# Antibody Fv variants against an Actinomycetota SCP2 domain-containing protein

The target is an SCP2 domain-containing protein from Actinomycetota, possibly a single domain of it: MASTQELIATAVERFQADVPALANLKLVFQLDLRGRGDVQMFRVAVPGPEISKGLADDARVTVEMPRSHFNELAADGKAKHYREAYEAGQIKVSGDPGIQKLIAQVLAKHEQREHTRKVH

The starting Fv, with its heavy (H:) and light (L:) chains each numbered sequentially: VH: QVQLVQSGAEVKKPGASVKVSCKASGYTFTDSGIHWVRQAPGQGLEWMGRIYPGFPATKYAPRLQDRVTMTRDTSTSTVYMELSSLRSEDTAVYYCARLRTDGPNPEDRRSYWGQGTTVTVSS VL: DVVMTQSPLSLPVTLGQPASISCKSSQSVYDLIGEAQLNWFQQRPGQSPRRLIYKMSNRDSGVPDRFSGSGSGTDFTLKISRVEAEDVGVYYCMQDLQALLTFGQGTRLEIK

The predicted pose of the binder on its target:
């Protein structure tokens, strides 16, 4: 069975492949996976990815979600599925608001391009 | 203390392969990537590729990708770089390096290099 | 490929005087956040390289503050405020924005 660190690596790699514009994003973020009575915390450096367990004192943003939702998204999720989870309140993002806005703009442009391609 | 220790010098004939090892200590081996950089005599530095040993994940310079393979052994905290179909132009010193630019501590944001491994390809 | 071009290739300097080395990239090395992924390395005679500067202007741990980096656009500069004898060696710029890391051709610093 894949470890949580292996799942995070797979999810990051799939996300980077899905949204190539993010290849130029160099960032450390904290990922908090909330379970039953605990929170698993990970430091994730992209593009890598380089992943370690624990609090990320150098993180620019923190992403928090239920562990079960992460496991579902990590299996086969694309950028739009993460955005939908975020809009539904399942994913919470805190930290540097400029970085949050930049990532949101990149993702919005990506989805517009995907929409145009599918119409053709 | 972070340390990268490489295997010793090699003399090879054209067409052979060479495998250089780099043993890491002083940090959690799977937390950071290891790069390979070579330097031909009297020449500059050429990046060959890198490996993130946790997964592992590799990326190779396009010029070398058909001939280079990077692997790791987590039980010995060692990475390997193997270069096949050797030519005289592959004569160089081969370095492994940790080139991290993130991390909470100043020592995380410091480069560490192996001592270098001389590979001589002679006819 | 991002080509990194250094000038000068040979730099004779008098002890105690400043030195300046230029590096130009063939395309932008700024990431999405606006940080330049530009590094400087030093190689003393007979030694392994060491990094001096990362992300254009940040010194590696243990690097003396007489070394500083700056730049804008595709033009980058390494400065040594007062050259010391131990600064003899070859200096390389390198970009690590793209998956393929590329070095400049090097600048040999010598004491005249």
């Amino acid at each position: 069975m894949a470890s949580t660190q292996e799942l995070i690596a797979t999810a990051v790699e799939r996300f980077q492949a899905d949204v190539p514009a993010l290849a130029n994003l160099k960032l450390v973020f904290q990922l908090d996976l909330r379970g039953r009575g605990d929170v698993q915390m990970f430091r994730v450096a992209v593009p890598g990815p380089e992943i370690s367990k624990g609090l990320a004192d150098d993180a620019r943003v923190t992403v928090e979600m239920p562990r079960s939702h992460f496991n579902e998204l990590a299996a086969d999720g694309k950028a739009k599925h993460y955005r939908e989870a975020y809009e539904a309140g399942q994913i919470k993002v805190s930290g540097d608001p400029g970085i949050q806005k930049l990532i949101a703009q990149v993702l919005a442009k990506h989805e517009q391009r995907e929409h145009t391609r599918k119409v053709h | 203390q972070v340390q990268l220790v490489q295997s010793g010098a090699e003399v090879k004939k054209p067409g052979a392969s060479v495998k250089v090892s780099c043993k890491a200590s002083g940090y959690t081996f799977t937390d950071s990537g290891i790069h390979w950089v070579r330097q031909a005599p009297g020449q500059g530095l050429e990046w060959m590729g890198r490996i993130y040993p946790g997964f592992p994940a590799t990326k190779y310079a396009p010029r070398l990708q058909d001939r280079v393979t990077m692997t790791r052994d987590t039980s010995t905290s060692t990475v390997y770089m193997e270069l096949s179909s050797l030519r005289s132009e592959d004569t160089a010193v081969y370095y492994c390096a940790r080139l991290r630019t993130d991390g909470p501590n100043p020592e995380d944001r410091r480069s560490y290099w192996g001592q270098g491994t001389t590979v001589t390809v002679s006819s | 490929d991002v080509v990194m071009t250094q000038s000068p290739l040979s730099l004779p300097v008098t002890l105690g005087q400043p030195a300046s080395i230029s590096c130009k990239s063939s395309q932008s090395v700024y990431d999405l956040i606006g940080e330049a992924q530009l590094n400087w390395f030093q190689q003393r005679p007979g030694q392994s390289p060491r990094r001096l500067i990362y992300k254009m202007s940040n010194r590696d741990s243990g690097v003396p503050d007489r070394f500083s980096g700056s730049g804008s656009g595709t033009d980058f500069t390494l400065k040594i405020s007062r050259v010391e004898a131990e600064d003899v060696g070859v200096y390389y710029c390198m970009q690590d924005l793209q998956a393929l890391l590329t070095f400049g051709q090097g600048t040999r610093l010598e004491i005249k």

Every structure and effect described here comes from a computational prediction, not from measurement.

## Candidate 1: H:D102Y

H:D102Y puts a tyrosine into CDR-H3 of the starting design, which serves as the first reference. The original aspartate lies against target V28 and forms a salt bridge with target R43, although the target's acidic E50 and D58 are also close.

The edit is predicted to weaken binding greatly, and the reference stays. The candidate cannot be placed reliably on the target, so its contacts are unknown. A neutral ring cannot form the salt bridge, which suggests that this pairing outweighs any repulsion from the nearby acids.

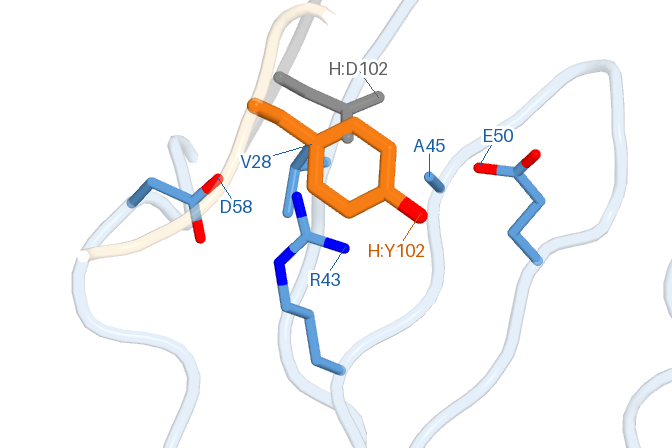
H:D102Y overlaid on the reference pose, with the old side chain in gray, the new one in orange and target V28, R43, A45, E50 and D58 in blue. Dashes in these pictures mark polar contacts in a single prediction; the description keeps to bonds found in a majority of the models.

## Candidate 2: L:I33W

L:I33W replaces a CDR-L1 isoleucine with tryptophan. The isoleucine makes a hydrophobic contact with L25, in a loop of the target.

This candidate is predicted to bind far worse and is set aside. Its modelled position is too uncertain to read contacts from. Both side chains are hydrophobic, so the likelier problem is the size and shape of the indole ring.

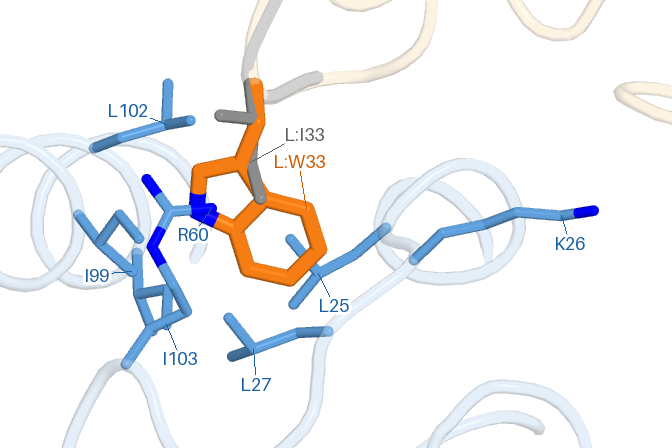
L:I33W overlaid on the reference pose, with target residues including L25, L27, R60 and I99.

## Candidate 3: H:S32H

H:S32H introduces a histidine in CDR-H1, where the serine only grazes E50 on a target strand.

Predicted binding strengthens greatly, and this candidate becomes the reference. H:H32 forms a hydrogen bond with target E50, probably because the longer side chain brings a donor within reach of the carboxylate. Two contacts appear elsewhere and may share in the gain: H:D31 meets target S52, and L:L32 meets target V106.

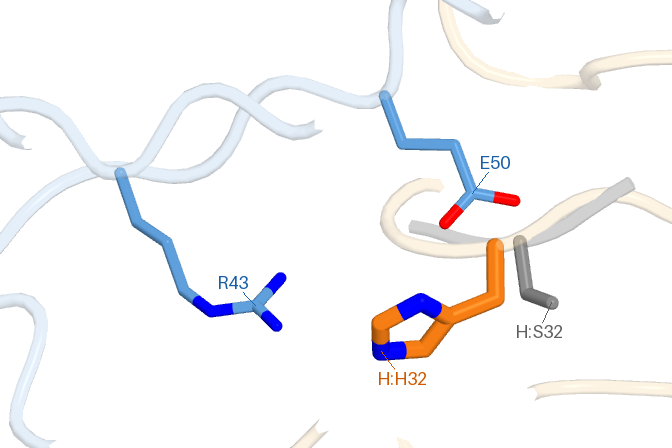
H:S32H beside target R43 and E50.

## Candidate 4: H:A57R

H:A57R places a long, positively charged side chain in CDR-H2. The alanine it replaces has no consistent contact with the target.

The candidate is predicted to bind better, so the reference now carries both H:S32H and H:A57R. The arginine lies against E13, on a target helix, and forms a salt bridge with it. The likely benefit is a new charge pair from a position that has no contact to give up.

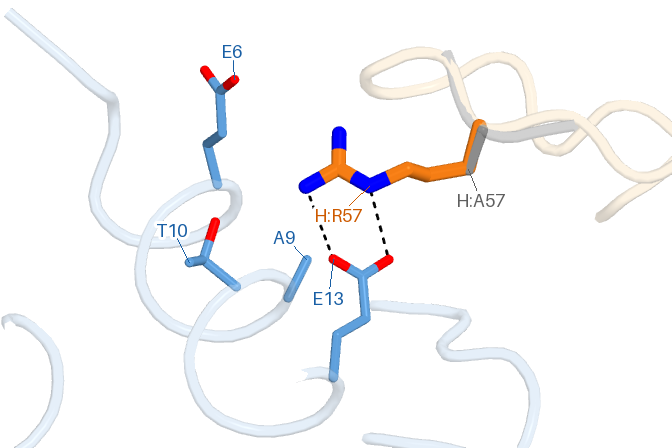
H:A57R with target E6, A9, T10 and E13.

## Candidate 5: H:D102R

H:D102R reverses the charge of the CDR-H3 aspartate, which touches target V28, pairs with target R43 and sits near target E50 and D58.

The reversal is predicted to weaken binding sharply and is not kept. The arginine still touches target V28, but the salt bridge is gone and neither nearby acid supplies a replacement. H:H32 also loses its hydrogen bond to target E50, while H:R57 gains one to target T10. Target R43 appears to set the charge preference at this position.

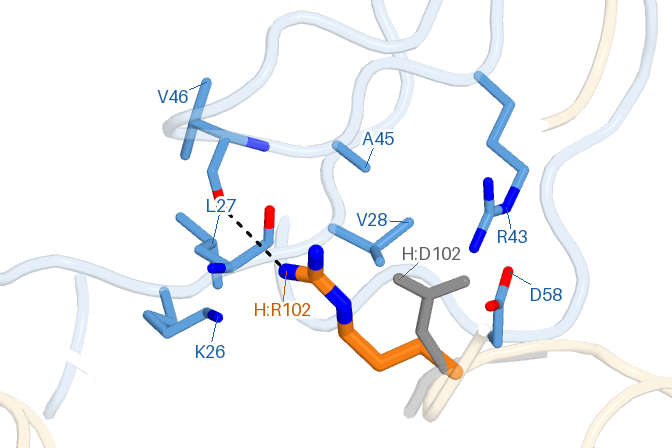
H:D102R among target residues including V28, R43, A45 and D58.

## Candidate 6: H:D102Y

H:D102Y is now made on the reference containing H:S32H and H:A57R. Here too the aspartate rests against target V28 and pairs with target R43.

The candidate is predicted to bind much worse, leaving the reference unchanged. The tyrosine lies against target R43 without the charge pairing. Both H:H32 and the H:G33 backbone lose their hydrogen bonds to target E50. H:R100 no longer sits near the like charge of target R43, but any relief is evidently too small to compensate. Besides removing the salt bridge, the ring may disturb how the neighboring CDR-H1 sits.

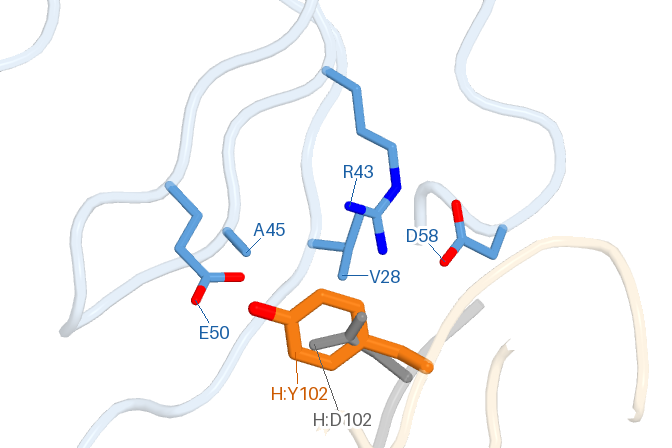
H:D102Y with target V28, R43, A45, E50 and D58.

## Candidate 7: H:F55M

H:F55M exchanges an aromatic ring in CDR-H2 for a flexible hydrophobic chain. In the current reference, the phenylalanine leans on Q5 and E6 of a target helix.

Predicted binding is essentially unchanged, and the reference keeps phenylalanine. The methionine contacts target A9 instead, and H:R57 picks up a salt bridge with target E6. One set of contacts seems to substitute for the other, which suggests that an aromatic ring is not essential here.

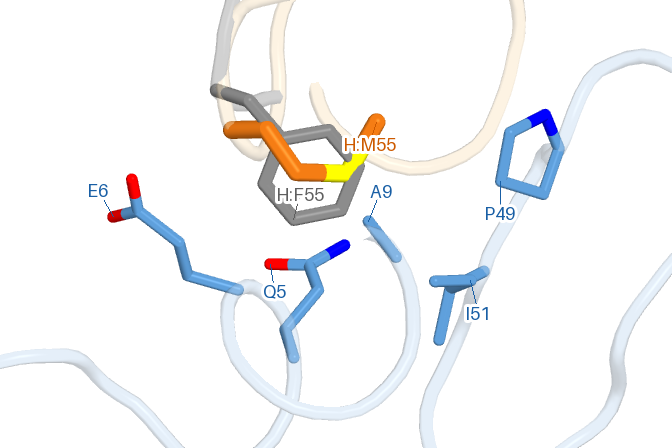
H:F55M near target Q5, E6, A9, P49 and I51.

## Candidate 8: L:Q37S

L:Q37S shortens a polar side chain in CDR-L1. The glutamine rests against K26, in a target loop.

The candidate is predicted to bind about as well as the reference and is not carried forward. The serine forms a hydrogen bond with the same lysine. Trading the glutamine's surface contact for this bond appears to be an even exchange.

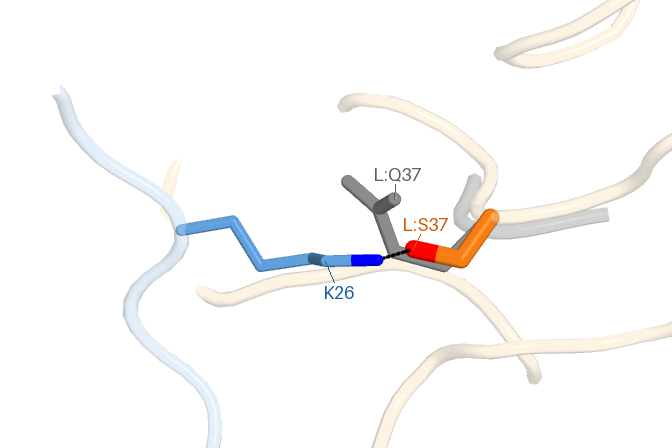
L:Q37S next to target K26.

## Candidate 9: H:D102I

H:D102I puts a branched hydrophobic residue in CDR-H3, in place of the aspartate that contacts target V28 and bridges to target R43.

Binding is predicted to be far weaker, so the aspartate stays. No dependable model of the complex emerges to show what the isoleucine touches. Although it could in principle suit a neighboring valine, it shares with tyrosine and arginine the lack of a negative charge, which is the simplest explanation for all three.

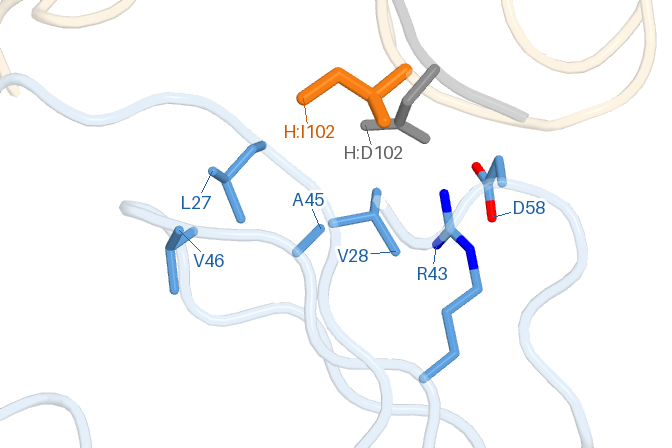
H:D102I with target L27, V28, R43, A45, V46 and D58.

## Candidate 10: L:I33Y

L:I33Y brings an aromatic ring with a hydroxyl group into CDR-L1. In this reference, the isoleucine nestles against target L25 and L27.

The edit is predicted to weaken binding substantially and is dropped. The tyrosine hydrogen-bonds to target R60 and touches target R60, I99 and L102, but it gives up both original leucine contacts. Together with the tryptophan result, this suggests that a large ring fits poorly where the compact isoleucine sits, even when it finds other partners.

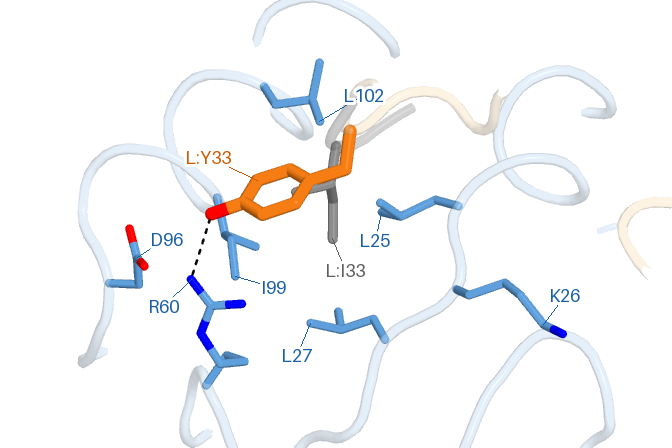
L:I33Y among target residues including L25, L27, R60, I99 and L102.

## Candidate 11: L:L32W

L:L32W enlarges the adjacent CDR-L1 residue. The leucine contacts target L22, N24, L25 and V106, and its backbone hydrogen-bonds to that of target N24.

This candidate is predicted to bind far worse than the reference, which retains leucine. The tryptophan keeps the backbone bond and most of the contacts, losing target L22 while reaching target L102 and I103. Across the interface, H:H32 loses its hydrogen bond to target E50. The local contacts alone do not explain so large a drop, though the extra bulk may shift how the whole Fv sits.

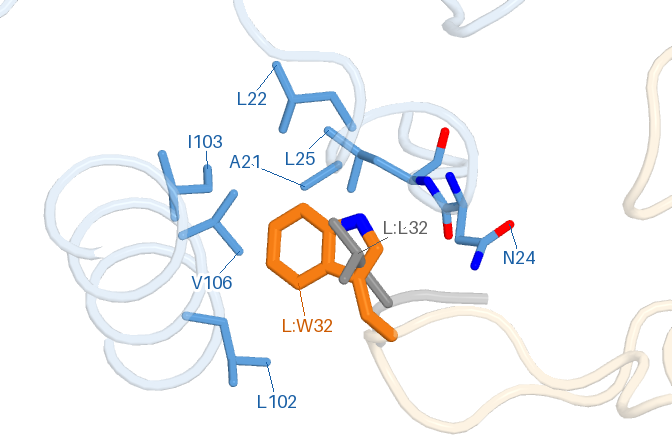
L:L32W with target residues including L22, N24, L25, L102, I103 and V106.

## Candidate 12: H:G103K

H:G103K adds a long, positive side chain to CDR-H3. The glycine at this position makes a backbone hydrogen bond to D58, in a target loop.

A large weakening of binding is predicted, and the glycine is retained. The bond to target D58 disappears, and the lysine lies against the similarly charged target R43. H:H32 and H:G33 both lose their hydrogen bonds to target E50. Charge repulsion is a plausible cause, and the loop may also depend on glycine's small size or backbone freedom.

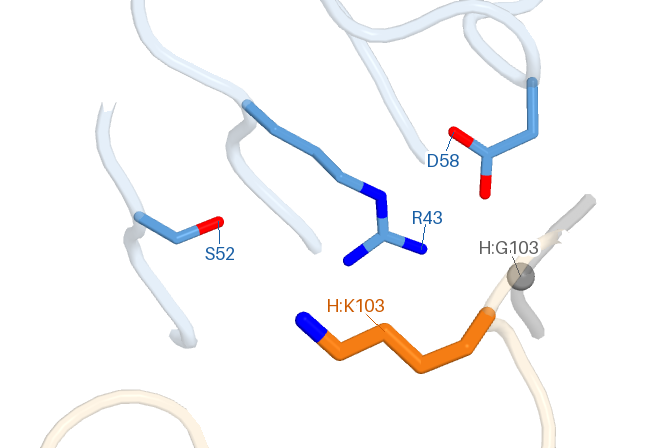
H:G103K near target R43, S52 and D58.

## Candidate 13: H:G33T

H:G33T adds a small, hydroxyl-bearing side chain to CDR-H1. The glycine here hydrogen-bonds to target E50 through its backbone.

The edit is predicted to strengthen binding and joins H:S32H and H:A57R in the reference. The threonine preserves the backbone bond and adds a side-chain hydrogen bond to the same glutamate. H:R50 also gains a hydrogen bond to the backbone of target G48. The improvement probably comes from supplying another donor to the carboxylate without displacing those already there.

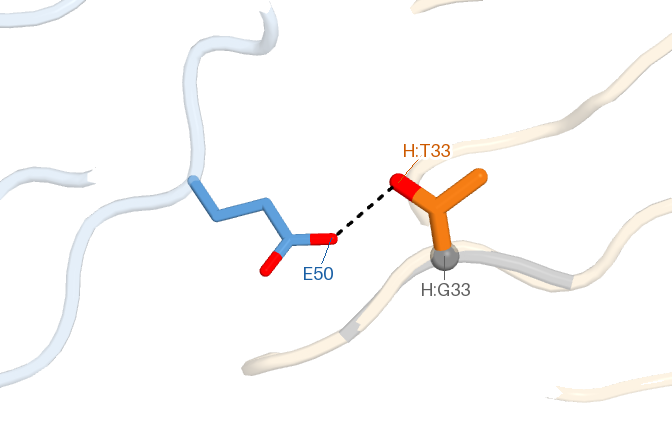
H:G33T beside target E50.

## Candidate 14: H:F55N

H:F55N replaces the CDR-H2 phenylalanine with a smaller, polar residue. In the updated reference, the ring spans target Q5, E6, A9 and I51.

The candidate is predicted to bind worse and is not adopted. The asparagine only brushes those same residues. Since methionine is tolerated in an earlier reference, the position seems to need enough nonpolar bulk to cover this patch.

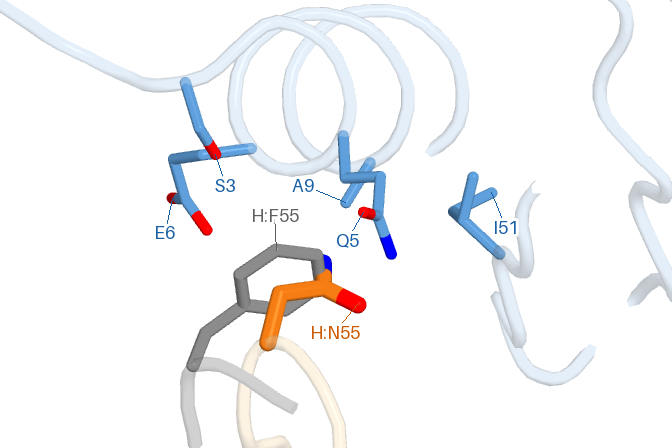
H:F55N with target S3, Q5, E6, A9 and I51.

## H:S32H, H:G33T and H:A57R together

Candidate 13 is the best design overall. It carries these three edits, has a confidently modelled interface and is predicted to bind far better than the starting Fv.

Its sequence is: VH: QVQLVQSGAEVKKPGASVKVSCKASGYTFTDHTIHWVRQAPGQGLEWMGRIYPGFPRTKYAPRLQDRVTMTRDTSTSTVYMELSSLRSEDTAVYYCARLRTDGPNPEDRRSYWGQGTTVTVSS VL: DVVMTQSPLSLPVTLGQPASISCKSSQSVYDLIGEAQLNWFQQRPGQSPRRLIYKMSNRDSGVPDRFSGSGSGTDFTLKISRVEAEDVGVYYCMQDLQALLTFGQGTRLEIK

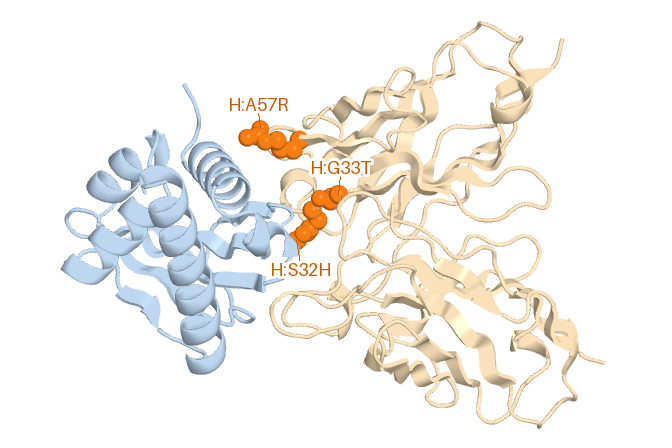
The whole final complex, with the target in pale blue, the Fv in pale orange and the side chains from H:S32H, H:G33T and H:A57R as orange spheres.

## What this target wants from a binder

On the target's strands, the predictions favor hydrogen-bond donors around E50, supplied by H:H32 and H:T33, and a negative charge facing R43, supplied by H:D102. Next to that aspartate, they favor keeping H:G103, whose backbone bonds to target D58. Along the target's N-terminal helix, they favor a long positive side chain at H:57 for E13 and E6, and a sizable hydrophobic one at H:55, where phenylalanine and methionine do about equally well.

In the light chain, the predictions favor the aliphatic L:L32 and L:I33 against the hydrophobic patch around target L25, while L:37 accepts glutamine or serine beside target K26. The final model also pairs L:D96 with target K26 and L:E35 with target R60, though no candidate tests these salt bridges.

The changes to avoid, by the same predictions, are removing the acid at H:102, placing lysine at H:103, putting large rings at L:32 or L:33, and making H:55 small and polar. Several of the weakest candidates also lose hydrogen bonds to target E50, whereas each edit predicted to strengthen binding adds a polar contact from a previously small residue to a target glutamate.